A methionine in a loop of the target, a DUF2922 domain-containing protein from Clostridium, is met by side chains from two of the starting nanobody's binding loops. Beside it lies a strand carrying two consecutive phenylalanines. All structures and binding effects described here are predictions, and nothing has been measured.

Target sequence: MAVKLIMDSGKEYVLSNENITVSDIIDICYEKEEVKDEAGNVMSIIKETNKFFNIDMNTAIHTSHISSIEQL

Starting nanobody: QVQLVESGGGLVQAGGSLRLSCAASGRTSSLQIMGWFRQAPGKERESVAAIFHLTDSTHYADSVKGRFTISRDNSKNTVYLQMNSLKPEDTAVYYCAARGASRNPNMFELDYWGQGTQVTVSS

Numbering is sequential along each chain, not by an antibody scheme. Mutations are always in the nanobody, and each design is compared with the parent sequence, the best one so far.

## Design 1: S57A

Ser57 in CDR2 rests against target Asp56. Predicted affinity is essentially unchanged with alanine. Ala57 keeps the contact, so the hydroxyl seems dispensable. The starting sequence remains the parent.

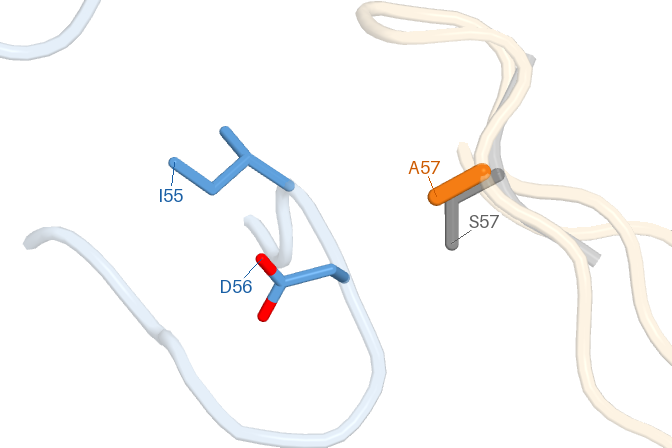
S57A beside target Ile55 and Asp56, with the old side chain gray, the new one orange and target residues blue. In every panel, a dashed line is a polar contact in that particular model; the discussion ignores those that don't recur across predictions.

## Design 2: S30R, Q32N, A101P

In CDR1, Ser30 has no lasting contact and Gln32 touches target Ile28; in CDR3, Ala101 lies against target Lys51. Predicted affinity increases, making this the parent sequence.

Arg30 forms a salt bridge with target Glu31 and hydrogen-bonds to the Asp27 backbone. Asn32 packs against target Phe53 and Asn54, bonding to the latter's backbone, while Pro101 stays on Lys51. The nanobody's Arg99 also gains a hydrogen bond to Asn54. The added polar contacts may help, but no single mutation can be credited.

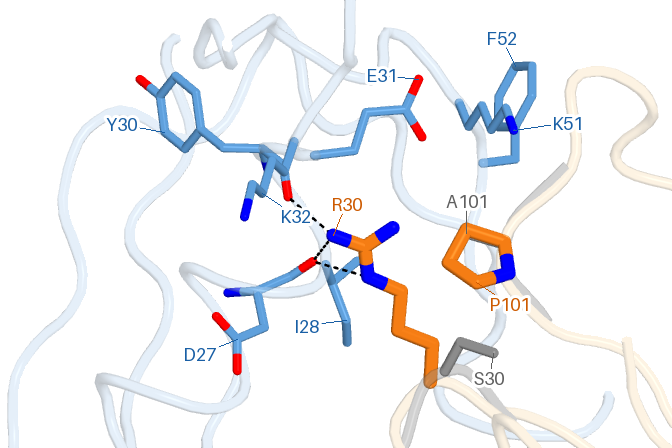
A101P and S30R, with target Asp27, Glu31, Lys51 and Phe52.

## Design 3: N32R

Asn32 sits against target Phe53 and Asn54 and bonds to the Asn54 backbone. Arginine here is computed to be unfavorable and is dropped. It touches only target Ile28, probably because it is too long to fit beside the strand.

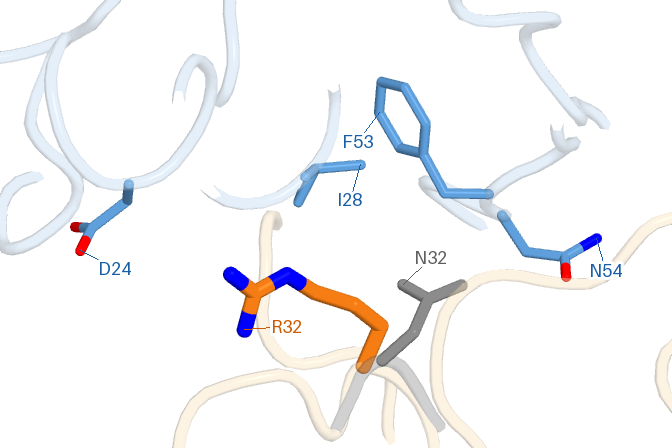
N32R among target Asp24, Ile28, Phe53 and Asn54.

## Design 4: R30K, H53I

Arg30 engages target Asp27 and Glu31, and His53 in CDR2 makes a backbone hydrogen bond to target Asn17. The pair is predicted to be tolerated, without displacing the parent. Lys30 trades the salt bridge for a bond to the target Tyr30 backbone. Ile53 keeps the Asn17 bond, which needs no particular side chain.

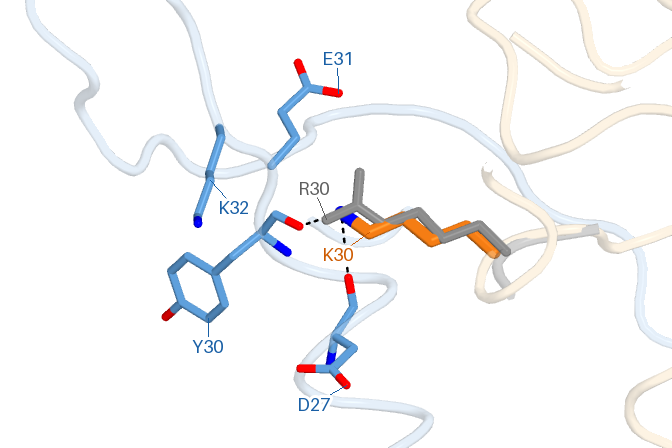
R30K near target Asp27, Tyr30 and Glu31.

## Design 5: R103E

Arg103 in CDR3 bonds to the backbone of target Asn50 and leans on Lys51. The predicted effect is neutral, and the parent stays. Glu103 touches Lys51 without forming a salt bridge, suggesting that charge matters little here.

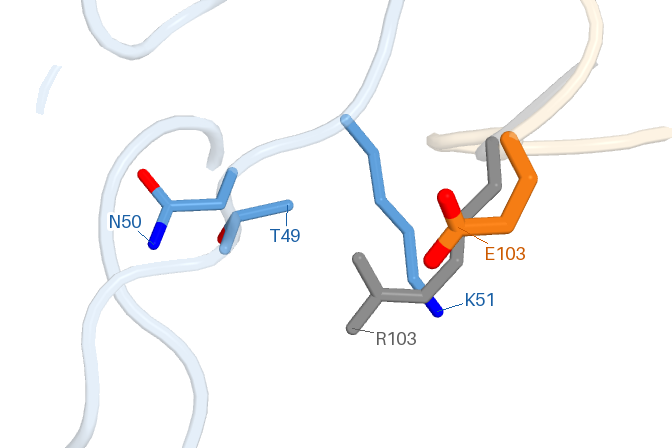
R103E beside target Thr49, Asn50 and Lys51.

## Design 6: H59L, M107Y

His59 in CDR2 and Met107 in CDR3 both contact target Met57. This design ranks level with the parent and is not kept. Leu59 and Tyr107 still reach the methionine, whose flexible side chain may accommodate varied neighbors.

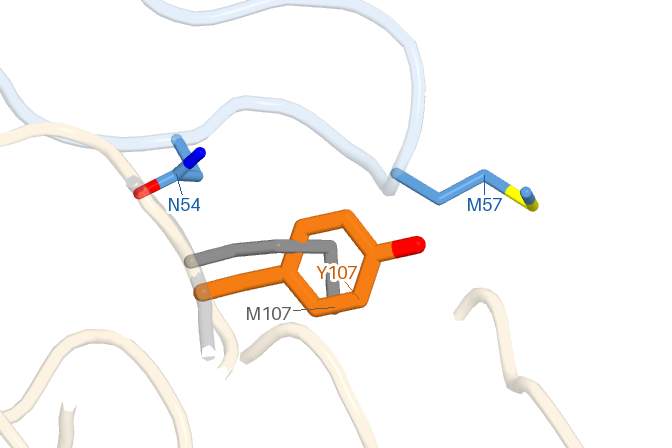
M107Y with target Asn54 and Met57.

## Design 7: H59M

Only His59, next to target Met57, changes here. Predicted affinity holds steady, as does the parent. Met59 merely grazes the target methionine, so this contact probably contributes little.

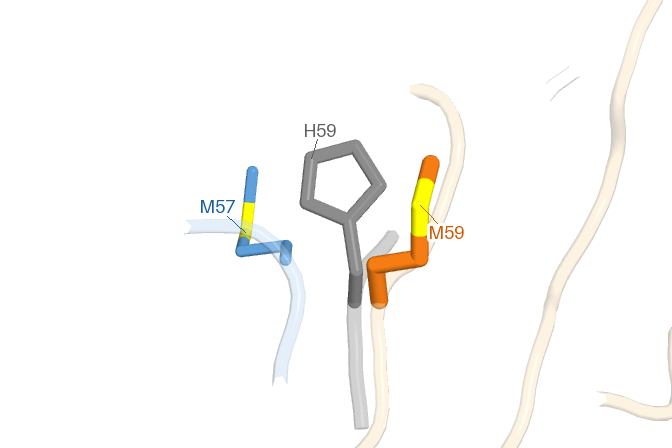
H59M next to target Met57.

## Design 8: L54R, M107Y

Leu54 in CDR2 nestles among target Ile20, Ile28 and Phe53, its backbone bonded to that of Asn17; Met107 touches target Met57. The predicted effect is strongly negative, and the design is discarded.

No reliable binding pose emerges. Since M107Y was tolerated in design 6, Arg54 is the likely cause: it would put a charge into a hydrophobic pocket.

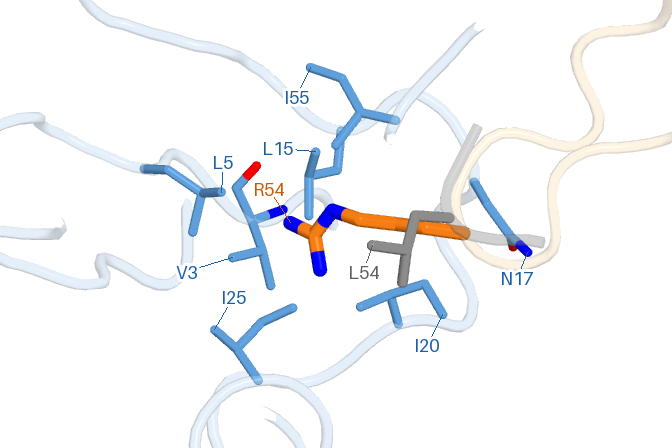
L54R laid onto the parent's pose, among target Leu15, Ile20, Ile25 and Ile55.

## Design 9: R103D, M107I

Arg103 contacts target Asn50 and Lys51, and Met107 contacts target Met57. Both replacements together are computed to be neutral, so neither is kept. Ile107 preserves its contact, while Asp103 only brushes the target, again suggesting that position 103 is peripheral.

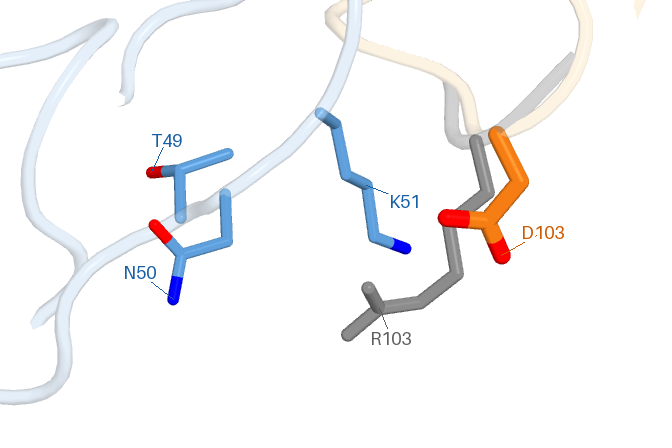
R103D near target Thr49, Asn50 and Lys51.

## Design 10: R30K, T55I, S102L

Arg30 pairs with target Glu31. Thr55 in CDR2 hydrogen-bonds to target Ser16 and the Ile55 backbone, and Ser102 in CDR3 bonds backbone to backbone with target Phe52. The combination is predicted to be severely damaging and is rejected.

The complex cannot be modelled with confidence. R30K was tolerated earlier, so suspicion falls on T55I, which removes a hydroxyl, and S102L, which may crowd the backbone pairing. Their effects cannot be separated.

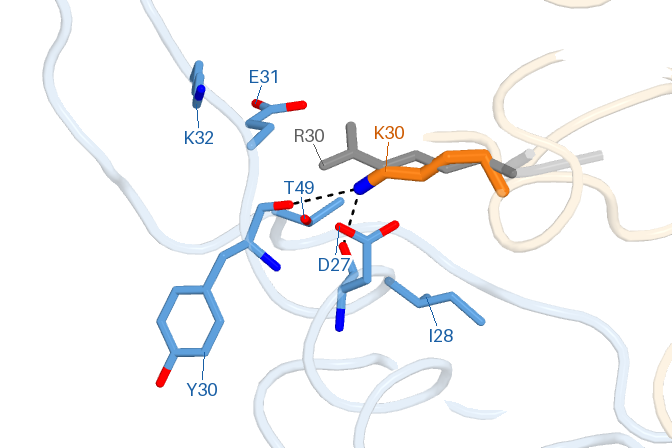
R30K with target Asp27, Ile28, Glu31 and Thr49.

## Design 11: M107P

Met107 lies against target Met57. Proline in its place is predicted to be advantageous and enters the parent sequence. Pro107 touches the same residue, so contacts do not explain the gain. Its ring may stiffen CDR3 in a suitable shape, which tyrosine and isoleucine would not do.

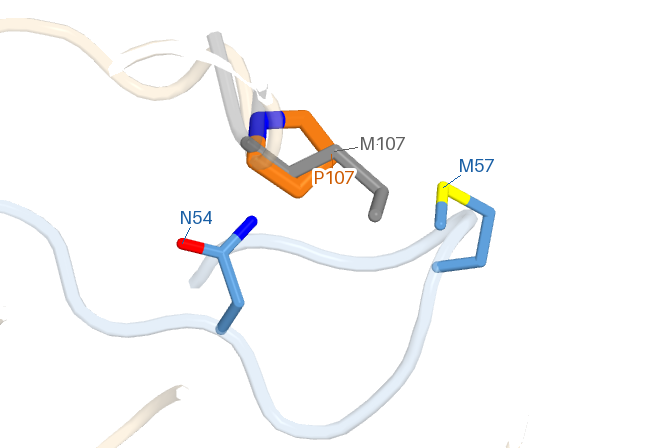
M107P beside target Asn54 and Met57.

## Design 12: F52I, L54F, F108L

The nanobody's Phe52 in CDR2 spans target Asn54 through Met57, Leu54 occupies the hydrophobic pocket, and Phe108 in CDR3 touches target Met57. Predicted affinity decreases, and the parent stands.

Ile52 and Leu108 keep the same partners, and Phe54 adds target Ile25. Two aromatic rings have given way to smaller side chains, which may cover the target less fully, though no mutation is isolated.

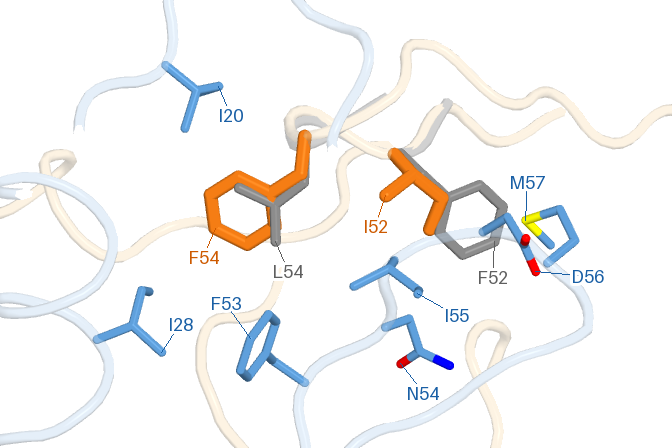
L54F and F52I, with target Ile20, Ile28 and Phe53 through Met57.

## Design 13: D56T

The nanobody's Asp56 in CDR2 rests on target Asn17. Threonine ranks about the same and is not adopted. It retains the contact, so the negative charge appears unnecessary.

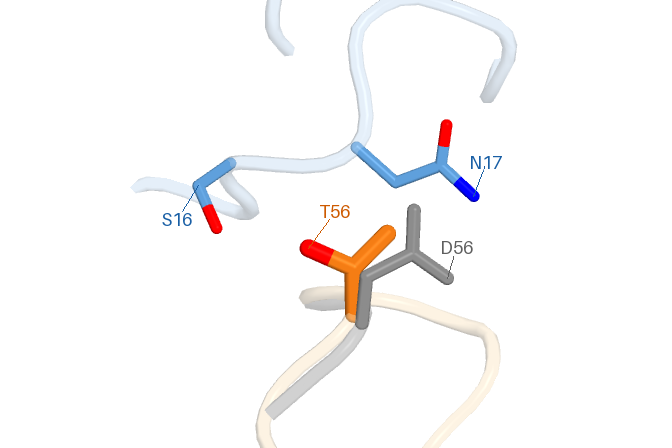
D56T near target Ser16 and Asn17.

## Design 14: N32D, S57A

Asn32 bonds to the target Asn54 backbone, and Ser57 touches target Asp56. No clear change in affinity is predicted, and the parent is retained. Ala57 keeps its contact, and Asp32 keeps both the bond and the packing on target Phe53. Set against arginine, this suggests that a short side chain suits position 32.

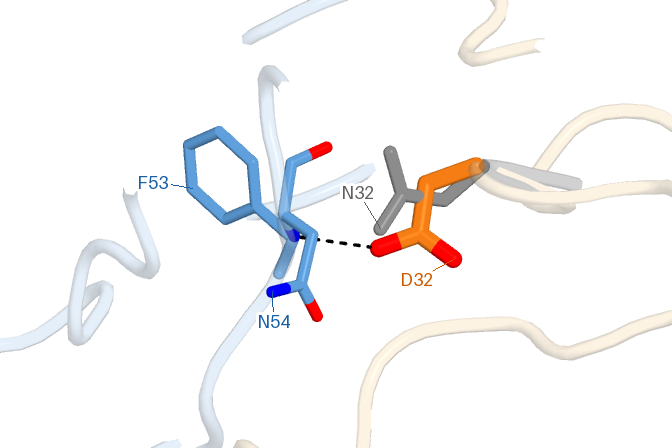
N32D against target Phe53 and Asn54.

## Design 15: R30S, L54F, R103E

Arg30 now engages target Asp27, Ile28, Glu31 and Thr49; Leu54 sits in the pocket, and Arg103 touches target Lys51. The net predicted effect is neutral, leaving the parent in place.

Ser30 loses all steady contact and Glu103 hardly reaches the target, while Phe54 extends to target Ile25. Either Arg30 matters less than its bonds suggest or the other changes compensate. The pocket seems to accept phenylalanine, which points to F52I or F108L in design 12.

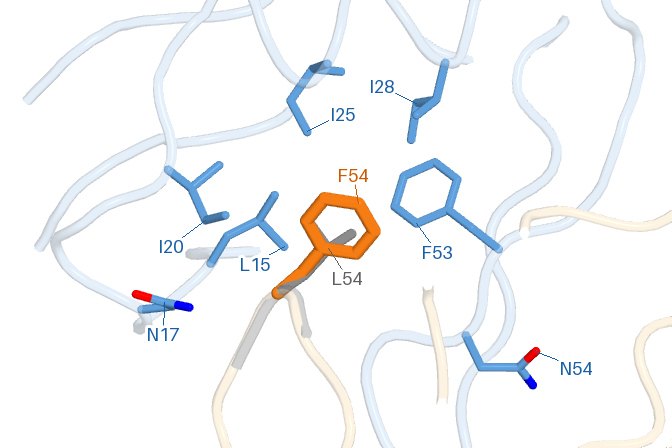
L54F among target Leu15, Ile20, Ile25, Ile28 and Phe53.

## Design 16: D56L, R99K

The nanobody's Asp56 touches target Asn17, and Arg99 in CDR3 hydrogen-bonds to target Asn54. This design ranks higher and becomes the parent sequence.

Leu56 stays on Asn17, Lys99 scarcely meets Asn54, and Asn32 loses its hydrogen bond. The contacts therefore offer no clear explanation, and either mutation could be responsible.

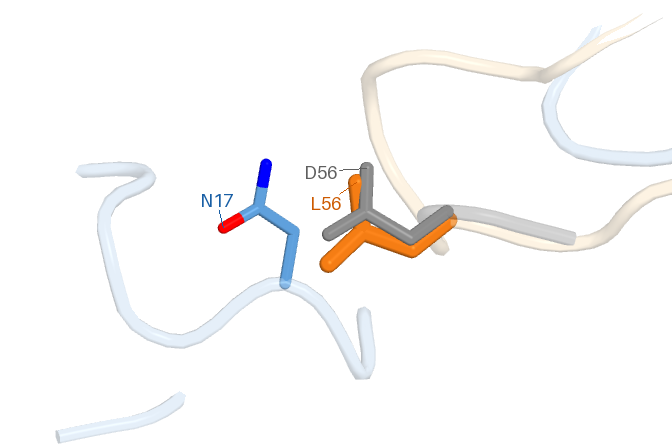
D56L beside target Asn17.

## Design 17: R30D, H53Q, T55Y

Arg30 holds its salt bridge to target Glu31, His53 contacts target Asn17 and Ile20, and Thr55 bonds to target Ser16 and Ile55. The set is computed to be unfavorable and is not carried forward.

Gln53 keeps both contacts. Asp30 barely reaches the target and may be repelled by its Asp27 and Glu31. Tyr55 packs on target Leu15, Ile55 and Asp56 but loses both hydrogen bonds. Either of these last two mutations could explain the decline.

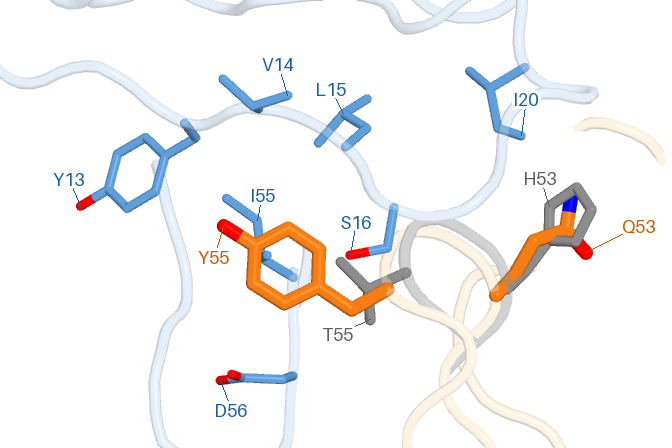
T55Y and H53Q, with target Leu15, Ser16, Ile20, Ile55 and Asp56.

## Design 18: H59V, P105M

His59 touches target Met57, while Pro105 in CDR3 rests on target Phe52 and makes a backbone hydrogen bond to Asn54. The predicted effect is negative, so the parent is unchanged.

Both replacements keep these contacts, and Met105 adds target Ala60. Position 59 tolerated other residues, so lost proline rigidity is a plausible cause, although valine is not tested alone.

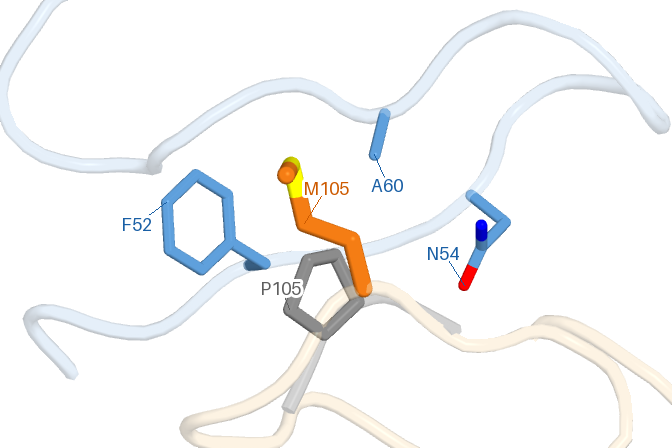
P105M with target Phe52, Asn54 and Ala60.

## What the predictions favor

The best sequence is design 16, carrying S30R, Q32N, D56L, R99K, A101P and M107P. It ranks far above the start in predicted binding, with a confidently modelled interface.

Final nanobody: QVQLVESGGGLVQAGGSLRLSCAASGRTSRLNIMGWFRQAPGKERESVAAIFHLTLSTHYADSVKGRFTISRDNSKNTVYLQMNSLKPEDTAVYYCAAKGPSRNPNPFELDYWGQGTQVTVSS

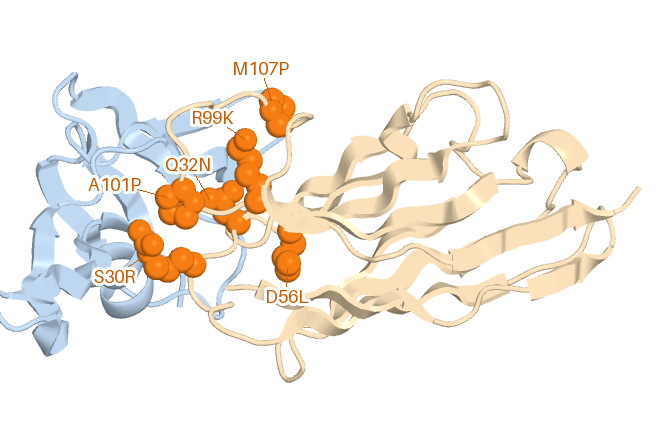
The final complex, with the target pale blue, the nanobody pale orange and side chains that differ from the start as orange spheres.

The predictions favor leucine or phenylalanine at nanobody position 54, filling the pocket formed by target Leu15, Ile20, Ile25, Ile28 and Phe53. Backbone hydrogen bonds to target Asn17 and Phe52 flank it, and the small polar Thr55 and Ser102 of the nanobody seem worth preserving. Around target Met57, the favored nanobody residues are Pro107 and, less certainly, the aromatic Phe52 and Phe108, with Pro105 on the neighboring strand.

In CDR1, position 32 suits a short polar side chain, and Arg30 complements the target's acidic residues without appearing essential. Leu56 and Lys99 are favored as a pair, while nanobody positions 53, 57, 59 and 103 accept some variety. The predictions argue against arginine at 32 or 54 and, on evidence from combined mutations only, against an acid at 30 or added bulk at 55 or 102.